Designing a minibinder for an archaeal PRC-barrel protein

The surface this binder covers is a patch of beta strands and neighbouring loops, offering both hydrophobic side chains and exposed backbone. It belongs to a PRC-barrel domain-containing protein from unclassified Candidatus Bathyarchaeota.

Target sequence: MLAGNLYDKIVYSKDMVELGKVKNFEINPDGMKVTHFILKLENDAAKQLLGKRPRLRQAKVRVKTENIENIKDAIILGQSVEELKGTIDKL

Starting binder, 68 residues: MEVEGLVIFDKEVLVLAREYDGTFLLYRLKRPANGRIYLPERNSVEISEEEARKAKEILKREKEALAQ

Structure prediction before any mutation:
């Protein structure tokens, strides 16, 4: 198992829908804390979560790191696709 | 990923982070105009645990020096 590099790691919802891949991390410098990761959405996931996206750029969303339930070969979030619609932030 | 050390200079930010598996990454970033700090892969260098301990101490000293 290749571990340790979270960049481009595949991210699934709690209901095991492939959402996309980790692109970046956002930190709060005051607390020295990673608060969000930036998720580059697959086209199907972008349609489900955001309704519509520009065809020239993949959609990116901010996901709170608190949402991460498990990290192994992939990241599993603690929310289903339906729940994520209400908690993610469009970039 | 956990932030182990961070210093904000006038034009750049240095961040020491530790990934889930214990891997240490050192970032050298341009200071962002919008205040949001991102950790892109291309700005990171994987370093050893020994190098990370030294880097953490150096970053702590630099942060303290700037706070004076």
């Amino acid at each position: 198992m290749l571990a340790g590099n979270l960049y481009d790691k595949i991210v699934y919802s709690k209901d095991m829908v492939e959402l996309g891949k980790v692109k970046n991390f956002e930190i709060n410098p005051d607390g020295m804390k990673v608060t969000h990761f930036i998720l580059k959405l697959e086209n199907d996931a972008a349609k489900q979560l955001l309704g519509k996206r520009p065809r020239l750029r993949q959609a990116k969303v901010r996901v709170k790191t608190e949402n991460i339930e498990n990290i192994k070969d992939a990241i599993i979030l603690g929310q289903s696709v339906e729940e994520l619609k209400g908690t993610i932030d469009k970039l | 990923m956990e932030v182990e050390g961070l210093v904000i200079f006038d034009k750049e930010v240095l961040v020491l982070a530790r990934e889930y598996d214990g891997t240490f990454l050192l970032y050298r970033l341009k200071r962002p105009a919008n205040g949001r700090i991102y950790l892109p892969e291309r700005n990171s260098v994987e370093i050893s645990e020994e190098e990370a301990r030294k880097a953490k101490e150096i970053l702590k000293r630099e942060k303290e020096a700037l706070a004076q």

None of these binders has been made or assayed, so all structures and binding effects are predictions. Each variant is built from and compared with the working design, the best so far, and edits always refer to the binder.

What follows from p.Tyr38Ile, which replaces a ring in the binder's fourth strand that rests on target Asn24, Glu26 and Ile38? Predicted binding is weaker. Isoleucine keeps the first two contacts but misses target Ile38, and new contacts from binder Arg36 and Pro40 do not compensate. The ring's reach probably matters, and tyrosine stays.

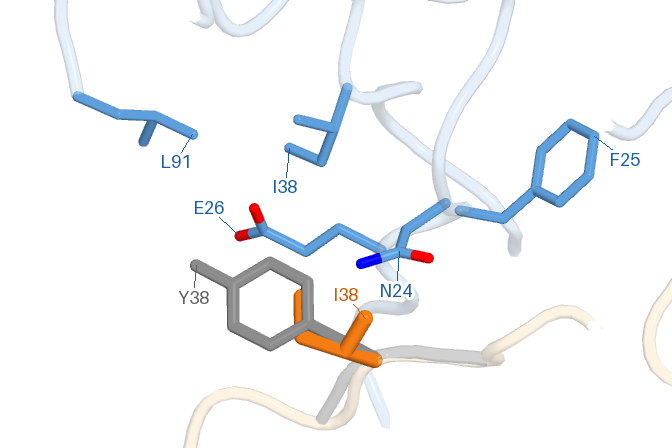
The p.Tyr38Ile site with target Asn24, Phe25, Glu26, Ile38 and Leu91, showing the old side chain in gray, the new in orange and target residues in blue. Each close-up shows one of several predicted models, with close polar atoms joined by dashes; the description keeps to bonds found in a majority of the models.

Binder Pro40, in a loop, only grazes target Tyr7 and Asn24. What does p.Pro40Arg do? The modelled interface improves, and the edit joins the working design. Arginine lies against target Asn24, plausibly because its long, flexible chain spans a gap that proline cannot.

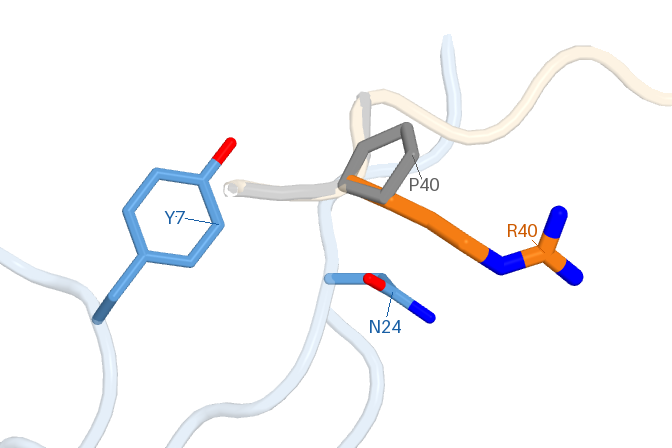
The p.Pro40Arg site with target Tyr7 and Asn24.

How does p.Asp21Glu fare, lengthening a loop residue that touches target Ala3 and Gly4 and hydrogen-bonds to the latter's backbone? Predicted binding is essentially unchanged, so aspartate remains. Glutamate keeps both contacts without the hydrogen bond, suggesting that this bond contributes little.

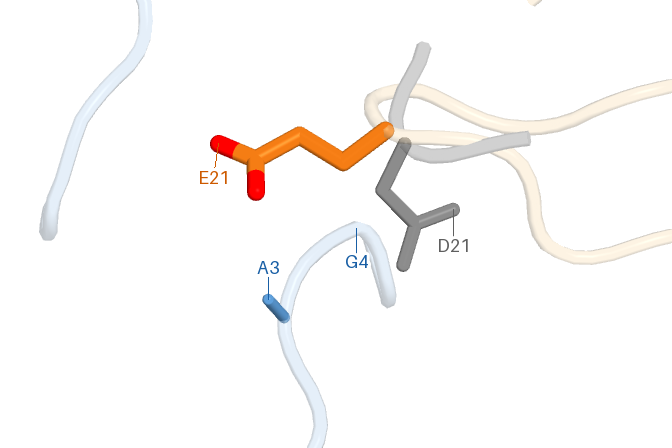
The p.Asp21Glu site with target Ala3 and Gly4.

Binder Leu39, in the fourth strand, nestles against target Phe25 and Ile27, while its backbone hydrogen-bonds to target Tyr7 and Phe25. What happens with p.Leu39Asn? Predicted binding is far weaker, and the binder cannot be placed reliably. Asparagine is close to leucine in size, so its polarity is the likely problem on this oily patch.

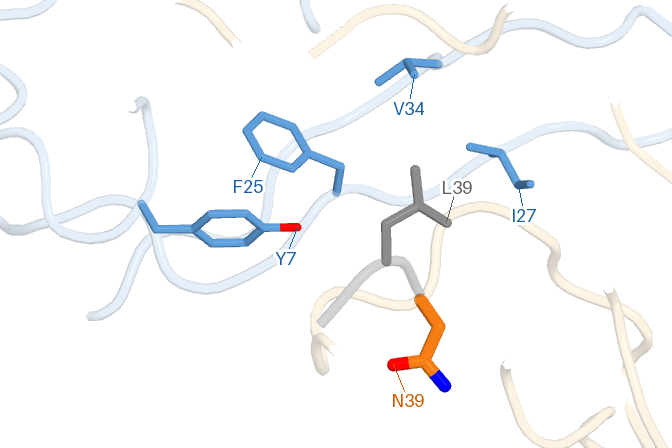
The p.Leu39Asn variant laid onto the working design's pose, with target Tyr7, Phe25, Ile27 and Val34.

And if p.Leu39Tyr offers the same patch an aromatic ring? The modelled interface deteriorates sharply, with no dependable binding arrangement. Tyrosine may be too bulky, which would mean the site selects for shape as well as hydrophobicity.

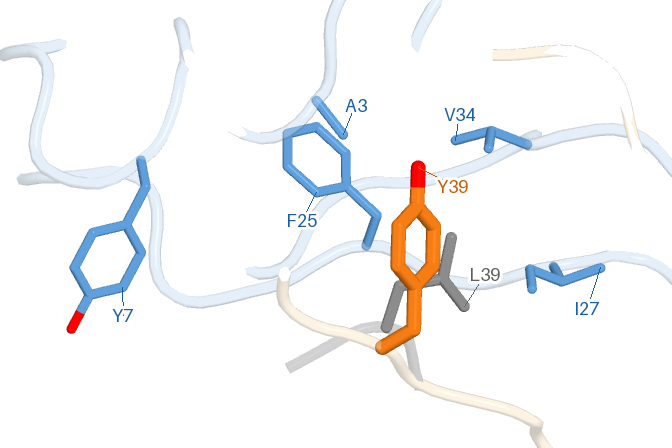
The p.Leu39Tyr site with target Ala3, Tyr7, Phe25, Ile27 and Val34.

Binder Met1 leans on target Phe25 and Val34. How does p.Met1Ile compare? It gives weaker predicted binding, although both contacts persist. The contacts do not explain the loss, though flexible methionine may settle more easily than branched isoleucine.

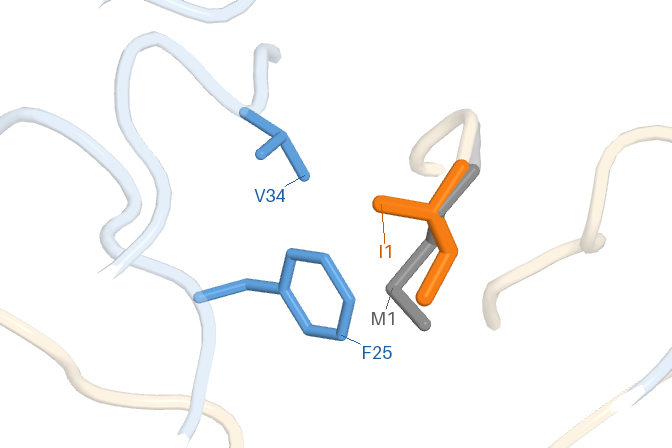
The p.Met1Ile site with target Phe25 and Val34.

What about combining p.Val3Arg, where the first strand meets target Met32 and Lys33, with p.Asp21Gln, beside target Ala3 and Gly4? Predicted binding is much weaker, and no trustworthy complex emerges. A large positive side chain near target Lys33 could be responsible, but the two edits cannot be separated here.

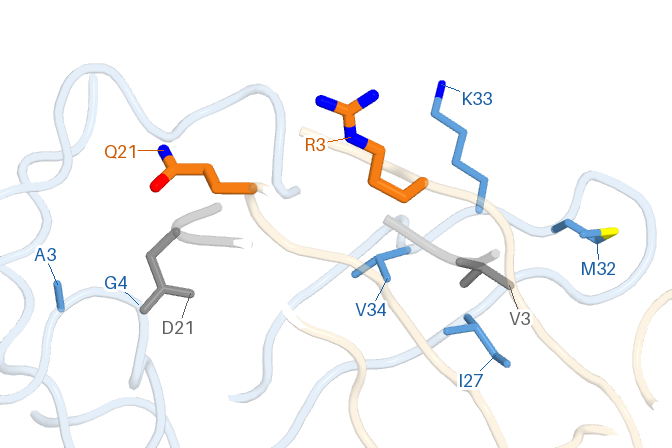
The p.Val3Arg and p.Asp21Gln variant laid onto the working design's pose, with target Ala3, Gly4, Met32 and Lys33.

Binder Glu41 touches target Tyr7 from a loop and lies near the like charge of target Asp8. What is the effect of p.Glu41Phe? The modelled interface deteriorates. Phenylalanine removes the charge and still meets target Tyr7, but binder Glu19 loses its hydrogen bond to the backbone of target Leu6. That disturbance may outweigh any relief from repulsion.

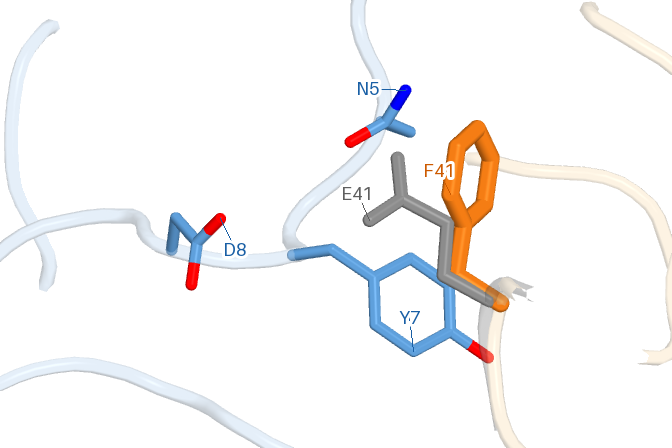
The p.Glu41Phe site with target Asn5, Tyr7 and Asp8.

In the third strand, binder Tyr27 hydrogen-bonds to target Tyr7. Where does p.Tyr27Arg lead? It leads to far weaker predicted binding and an uncertain placement of the binder. Arginine can also donate hydrogen bonds, so the ring's shape or lack of charge probably counts.

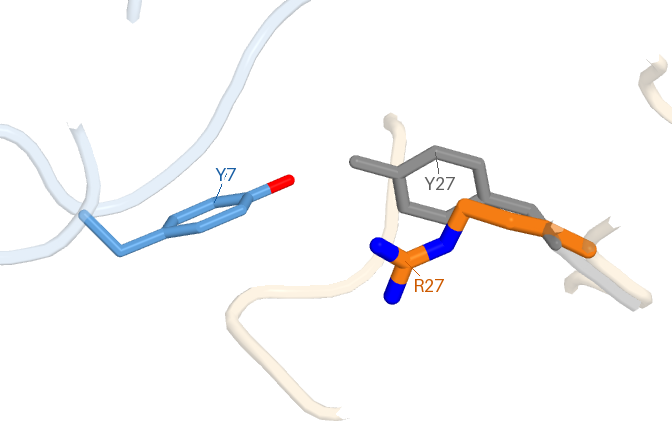
The p.Tyr27Arg site with target Tyr7.

What if p.Val3Trp enlarges the valine that sits against target Met32 and Lys33? The modelled interface deteriorates greatly, even though tryptophan keeps those partners and adds target Ile27 and Val34. The contacts alone do not account for this, but crowding by a large side chain would also fit the earlier arginine variant.

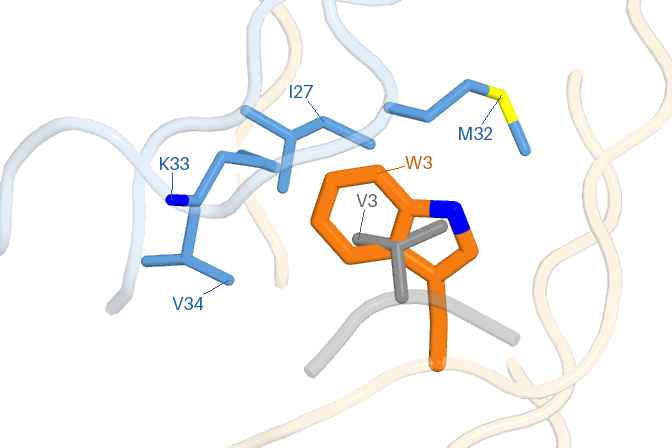
The p.Val3Trp site with target Ile27, Met32, Lys33 and Val34.

In the working design, binder Tyr38 covers target Glu26 and Ile38, and binder Arg40 meets target Asn24. What comes of p.Tyr38Ser with p.Arg40Val? Predicted binding is weaker. Both shorter side chains merely skim the target, so lost packing at either position could be the cause.

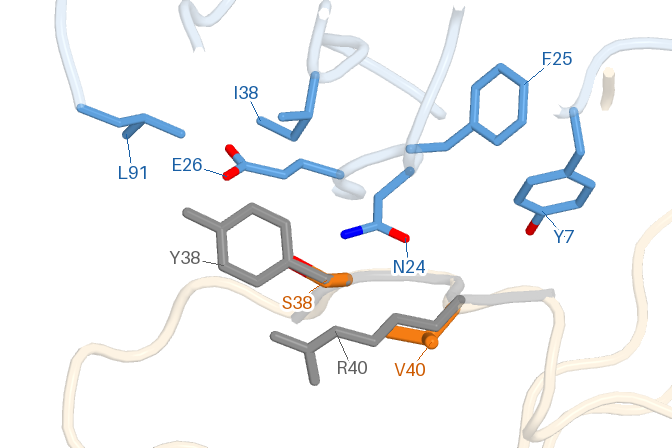
The p.Tyr38Ser and p.Arg40Val sites with target Tyr7, Asn24, Glu26 and Ile38.

How do those same positions respond to p.Tyr38Val with p.Arg40Pro? This pair makes predicted binding far weaker. Valine reaches only target Asn24, proline makes scant contact, and binder Glu19 loses its bond to the backbone of target Leu6. Undoing the earlier arginine gain probably compounds the loss of the ring.

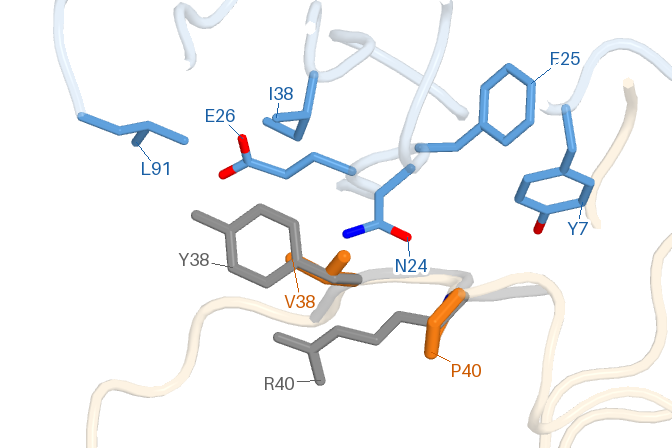
The p.Tyr38Val and p.Arg40Pro sites with target Tyr7, Asn24, Glu26 and Ile38.

What results from p.Leu39Met, against target Phe25 and Ile27, together with p.Arg40Gln, against target Asn24? The modelled interface deteriorates. Methionine preserves the backbone bonds and adds target Val34, glutamine still meets target Asn24, and binder Val3 and Leu6 now touch target Ile27. These contacts leave the decline unexplained, and neither edit can be blamed alone.

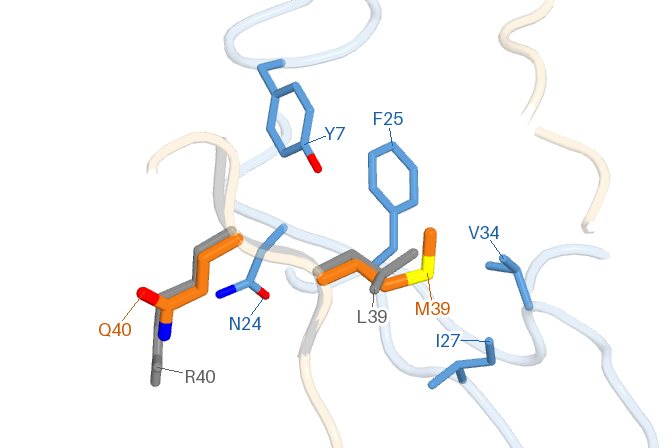
The p.Leu39Met and p.Arg40Gln sites with target Asn24, Phe25, Ile27 and Val34.

Binder Asp21 bonds to the backbone of target Gly4, while Lys63 in the binder's helix hardly reaches target Met32. What do p.Asp21Asn and p.Lys63Arg do together? Predicted binding is stronger, and both edits are carried forward. Asparagine only brushes target Leu2 through Asn5, whereas arginine rests on target Met32 and hydrogen-bonds to the backbone of target Pro29 and Asp30. Its guanidinium group suits backbone carbonyls, a plausible source of the gain, although neither edit is tried alone.

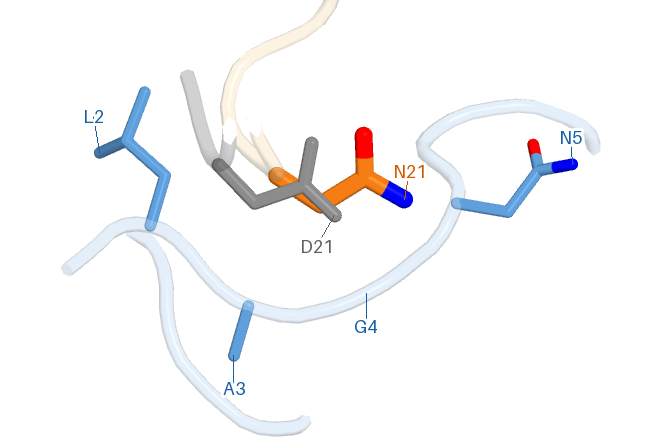
The p.Asp21Asn site with target Leu2, Ala3, Gly4 and Asn5.

What does p.Gly5Asn bring to a first-strand position in faint contact with target Met32? Predicted binding becomes weaker. Asparagine makes no firmer contact, and binder Arg63 loses its bonds to target Pro29 and Asp30, although binder Arg36 picks up target Glu26 and Arg62. The added side chain may nudge binder Arg63 out of place.

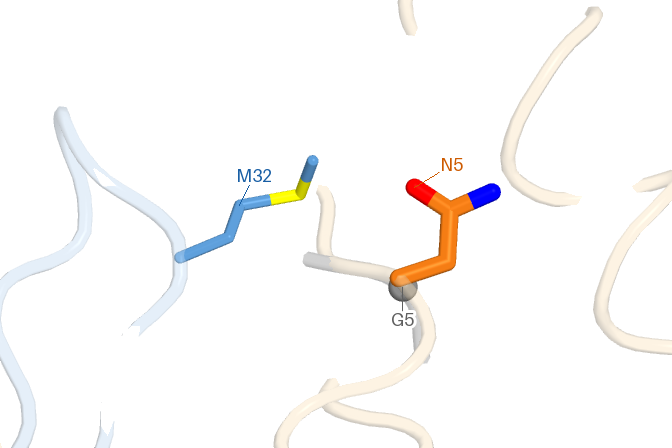
The p.Gly5Asn site with target Met32.

Binder Tyr20 lies in a loop against target Leu2, Leu6 and Ile71. How does p.Tyr20Asn turn out? The modelled interface holds about level, and tyrosine is retained. Asparagine scarcely meets target Leu6 and Ile71, so the ring's packing here appears dispensable.

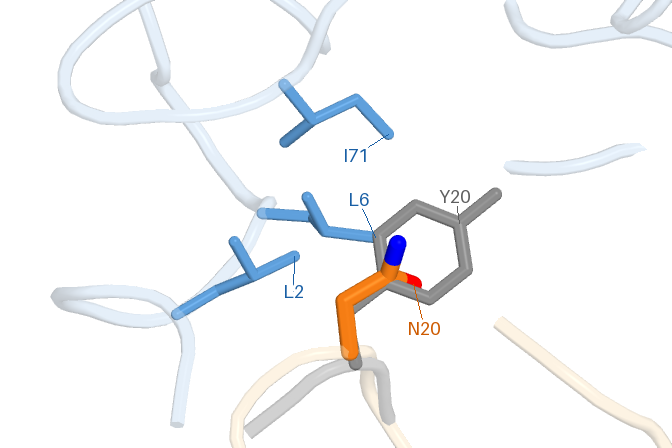
The p.Tyr20Asn site with target Leu2, Leu6 and Ile71.

In the fourth strand, binder Ile37 pairs its backbone with target Ile27 and sets its side chain against target Ile27 and Pro29. What changes with p.Ile37Tyr? The modelled interface improves, and the working design takes the edit. Tyrosine keeps the same partners while binder Val15 loses touch with target Ile27, so the contacts give no clear reason. A flat ring may simply fit better against proline.

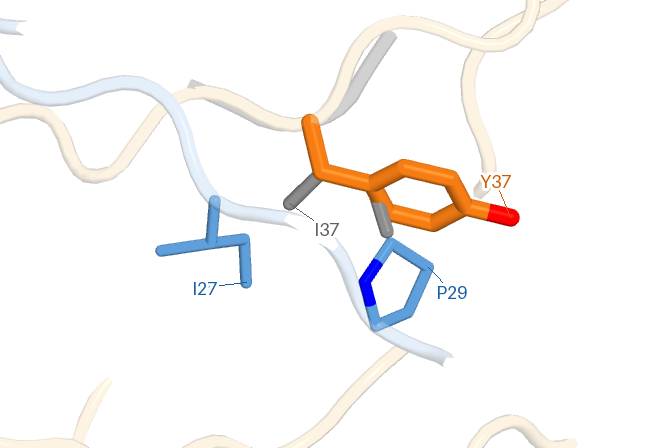
The p.Ile37Tyr site with target Ile27 and Pro29.

What happens when p.Tyr38Lys replaces the ring over target Glu26 and Ile38, and p.Arg63Trp replaces the arginine at target Pro29, Asp30 and Met32? Predicted binding is much weaker. Lysine only grazes the target despite the opposite charge of target Glu26, and tryptophan finds no lasting partner. Binder Leu6 gains target Met32, but binder Asn21 loses a bond it has by now formed to the backbone of target Gly4. Both edits probably contribute, in unknown shares.

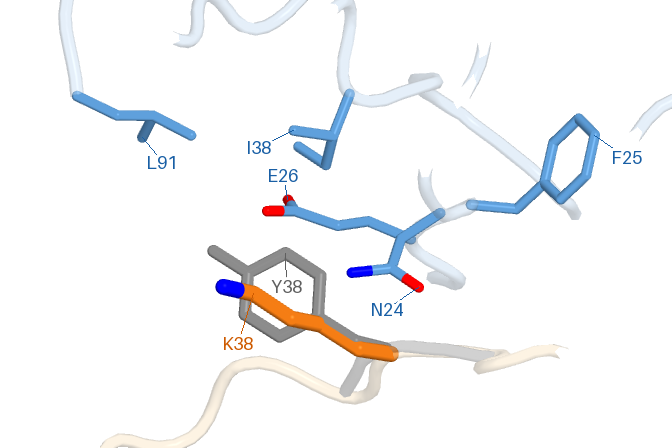
The p.Tyr38Lys site with target Asn24, Phe25, Glu26 and Ile38.

Binder Leu39 now rests on target Ile27, its backbone still bonded to target Tyr7 and Phe25. How does p.Leu39Tyr behave in this updated setting? The modelled interface again deteriorates severely, leaving no reliable placement. The intervening edits apparently make no room for the ring.

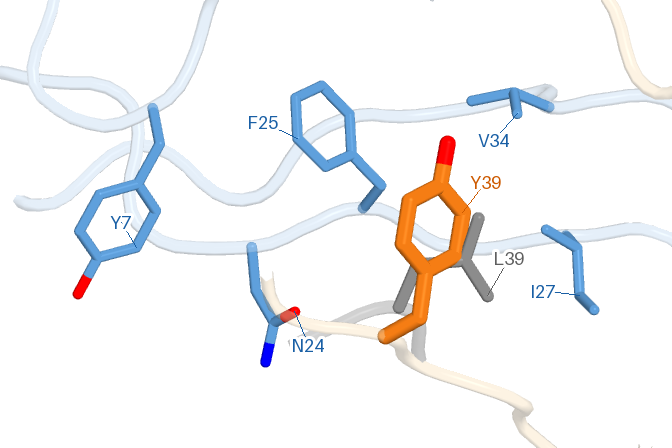
The p.Leu39Tyr site with target Tyr7, Asn24, Phe25, Ile27 and Val34.

The best design overall carries p.Asp21Asn, p.Ile37Tyr, p.Pro40Arg and p.Lys63Arg. Its predicted binding is far stronger than the starting binder's, and its interface is modelled with confidence.

Final sequence: MEVEGLVIFDKEVLVLAREYNGTFLLYRLKRPANGRYYLRERNSVEISEEEARKAKEILKREREALAQ

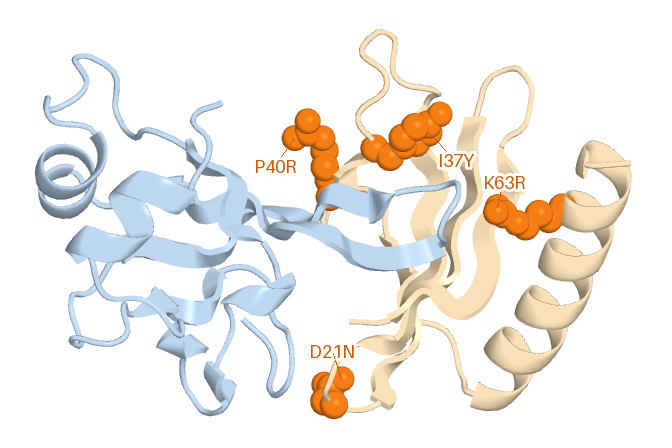
The final complex, with the target in pale blue, the binder in pale orange and the side chains that differ from the start as orange spheres.

The predictions favor a binder whose fourth strand pairs with the backbone of target Phe25 and Ile27. Along that stretch of the binder, they prefer tyrosine at 37 against target Pro29, tyrosine at 38 reaching target Glu26 and Ile38, leucine at 39 on target Ile27, and arginine at 40 beside target Asn24. Around it, they favor binder Met1 on target Phe25 and Val34, a compact binder Val3 by target Met32, and binder Tyr27 and Glu41 at target Tyr7. Binder Arg63, gained together with Asn21, appears to hold the backbone of target Pro29 and Asp30, with binder Gly5 perhaps leaving it room.

Binder positions 20 and 21 seem more tolerant. The choices to avoid, by these predictions, are polar or aromatic residues at binder position 39, bulk at 3, arginine at 27 and loss of the ring at 38. Touching more of this target does not by itself make predicted binding stronger.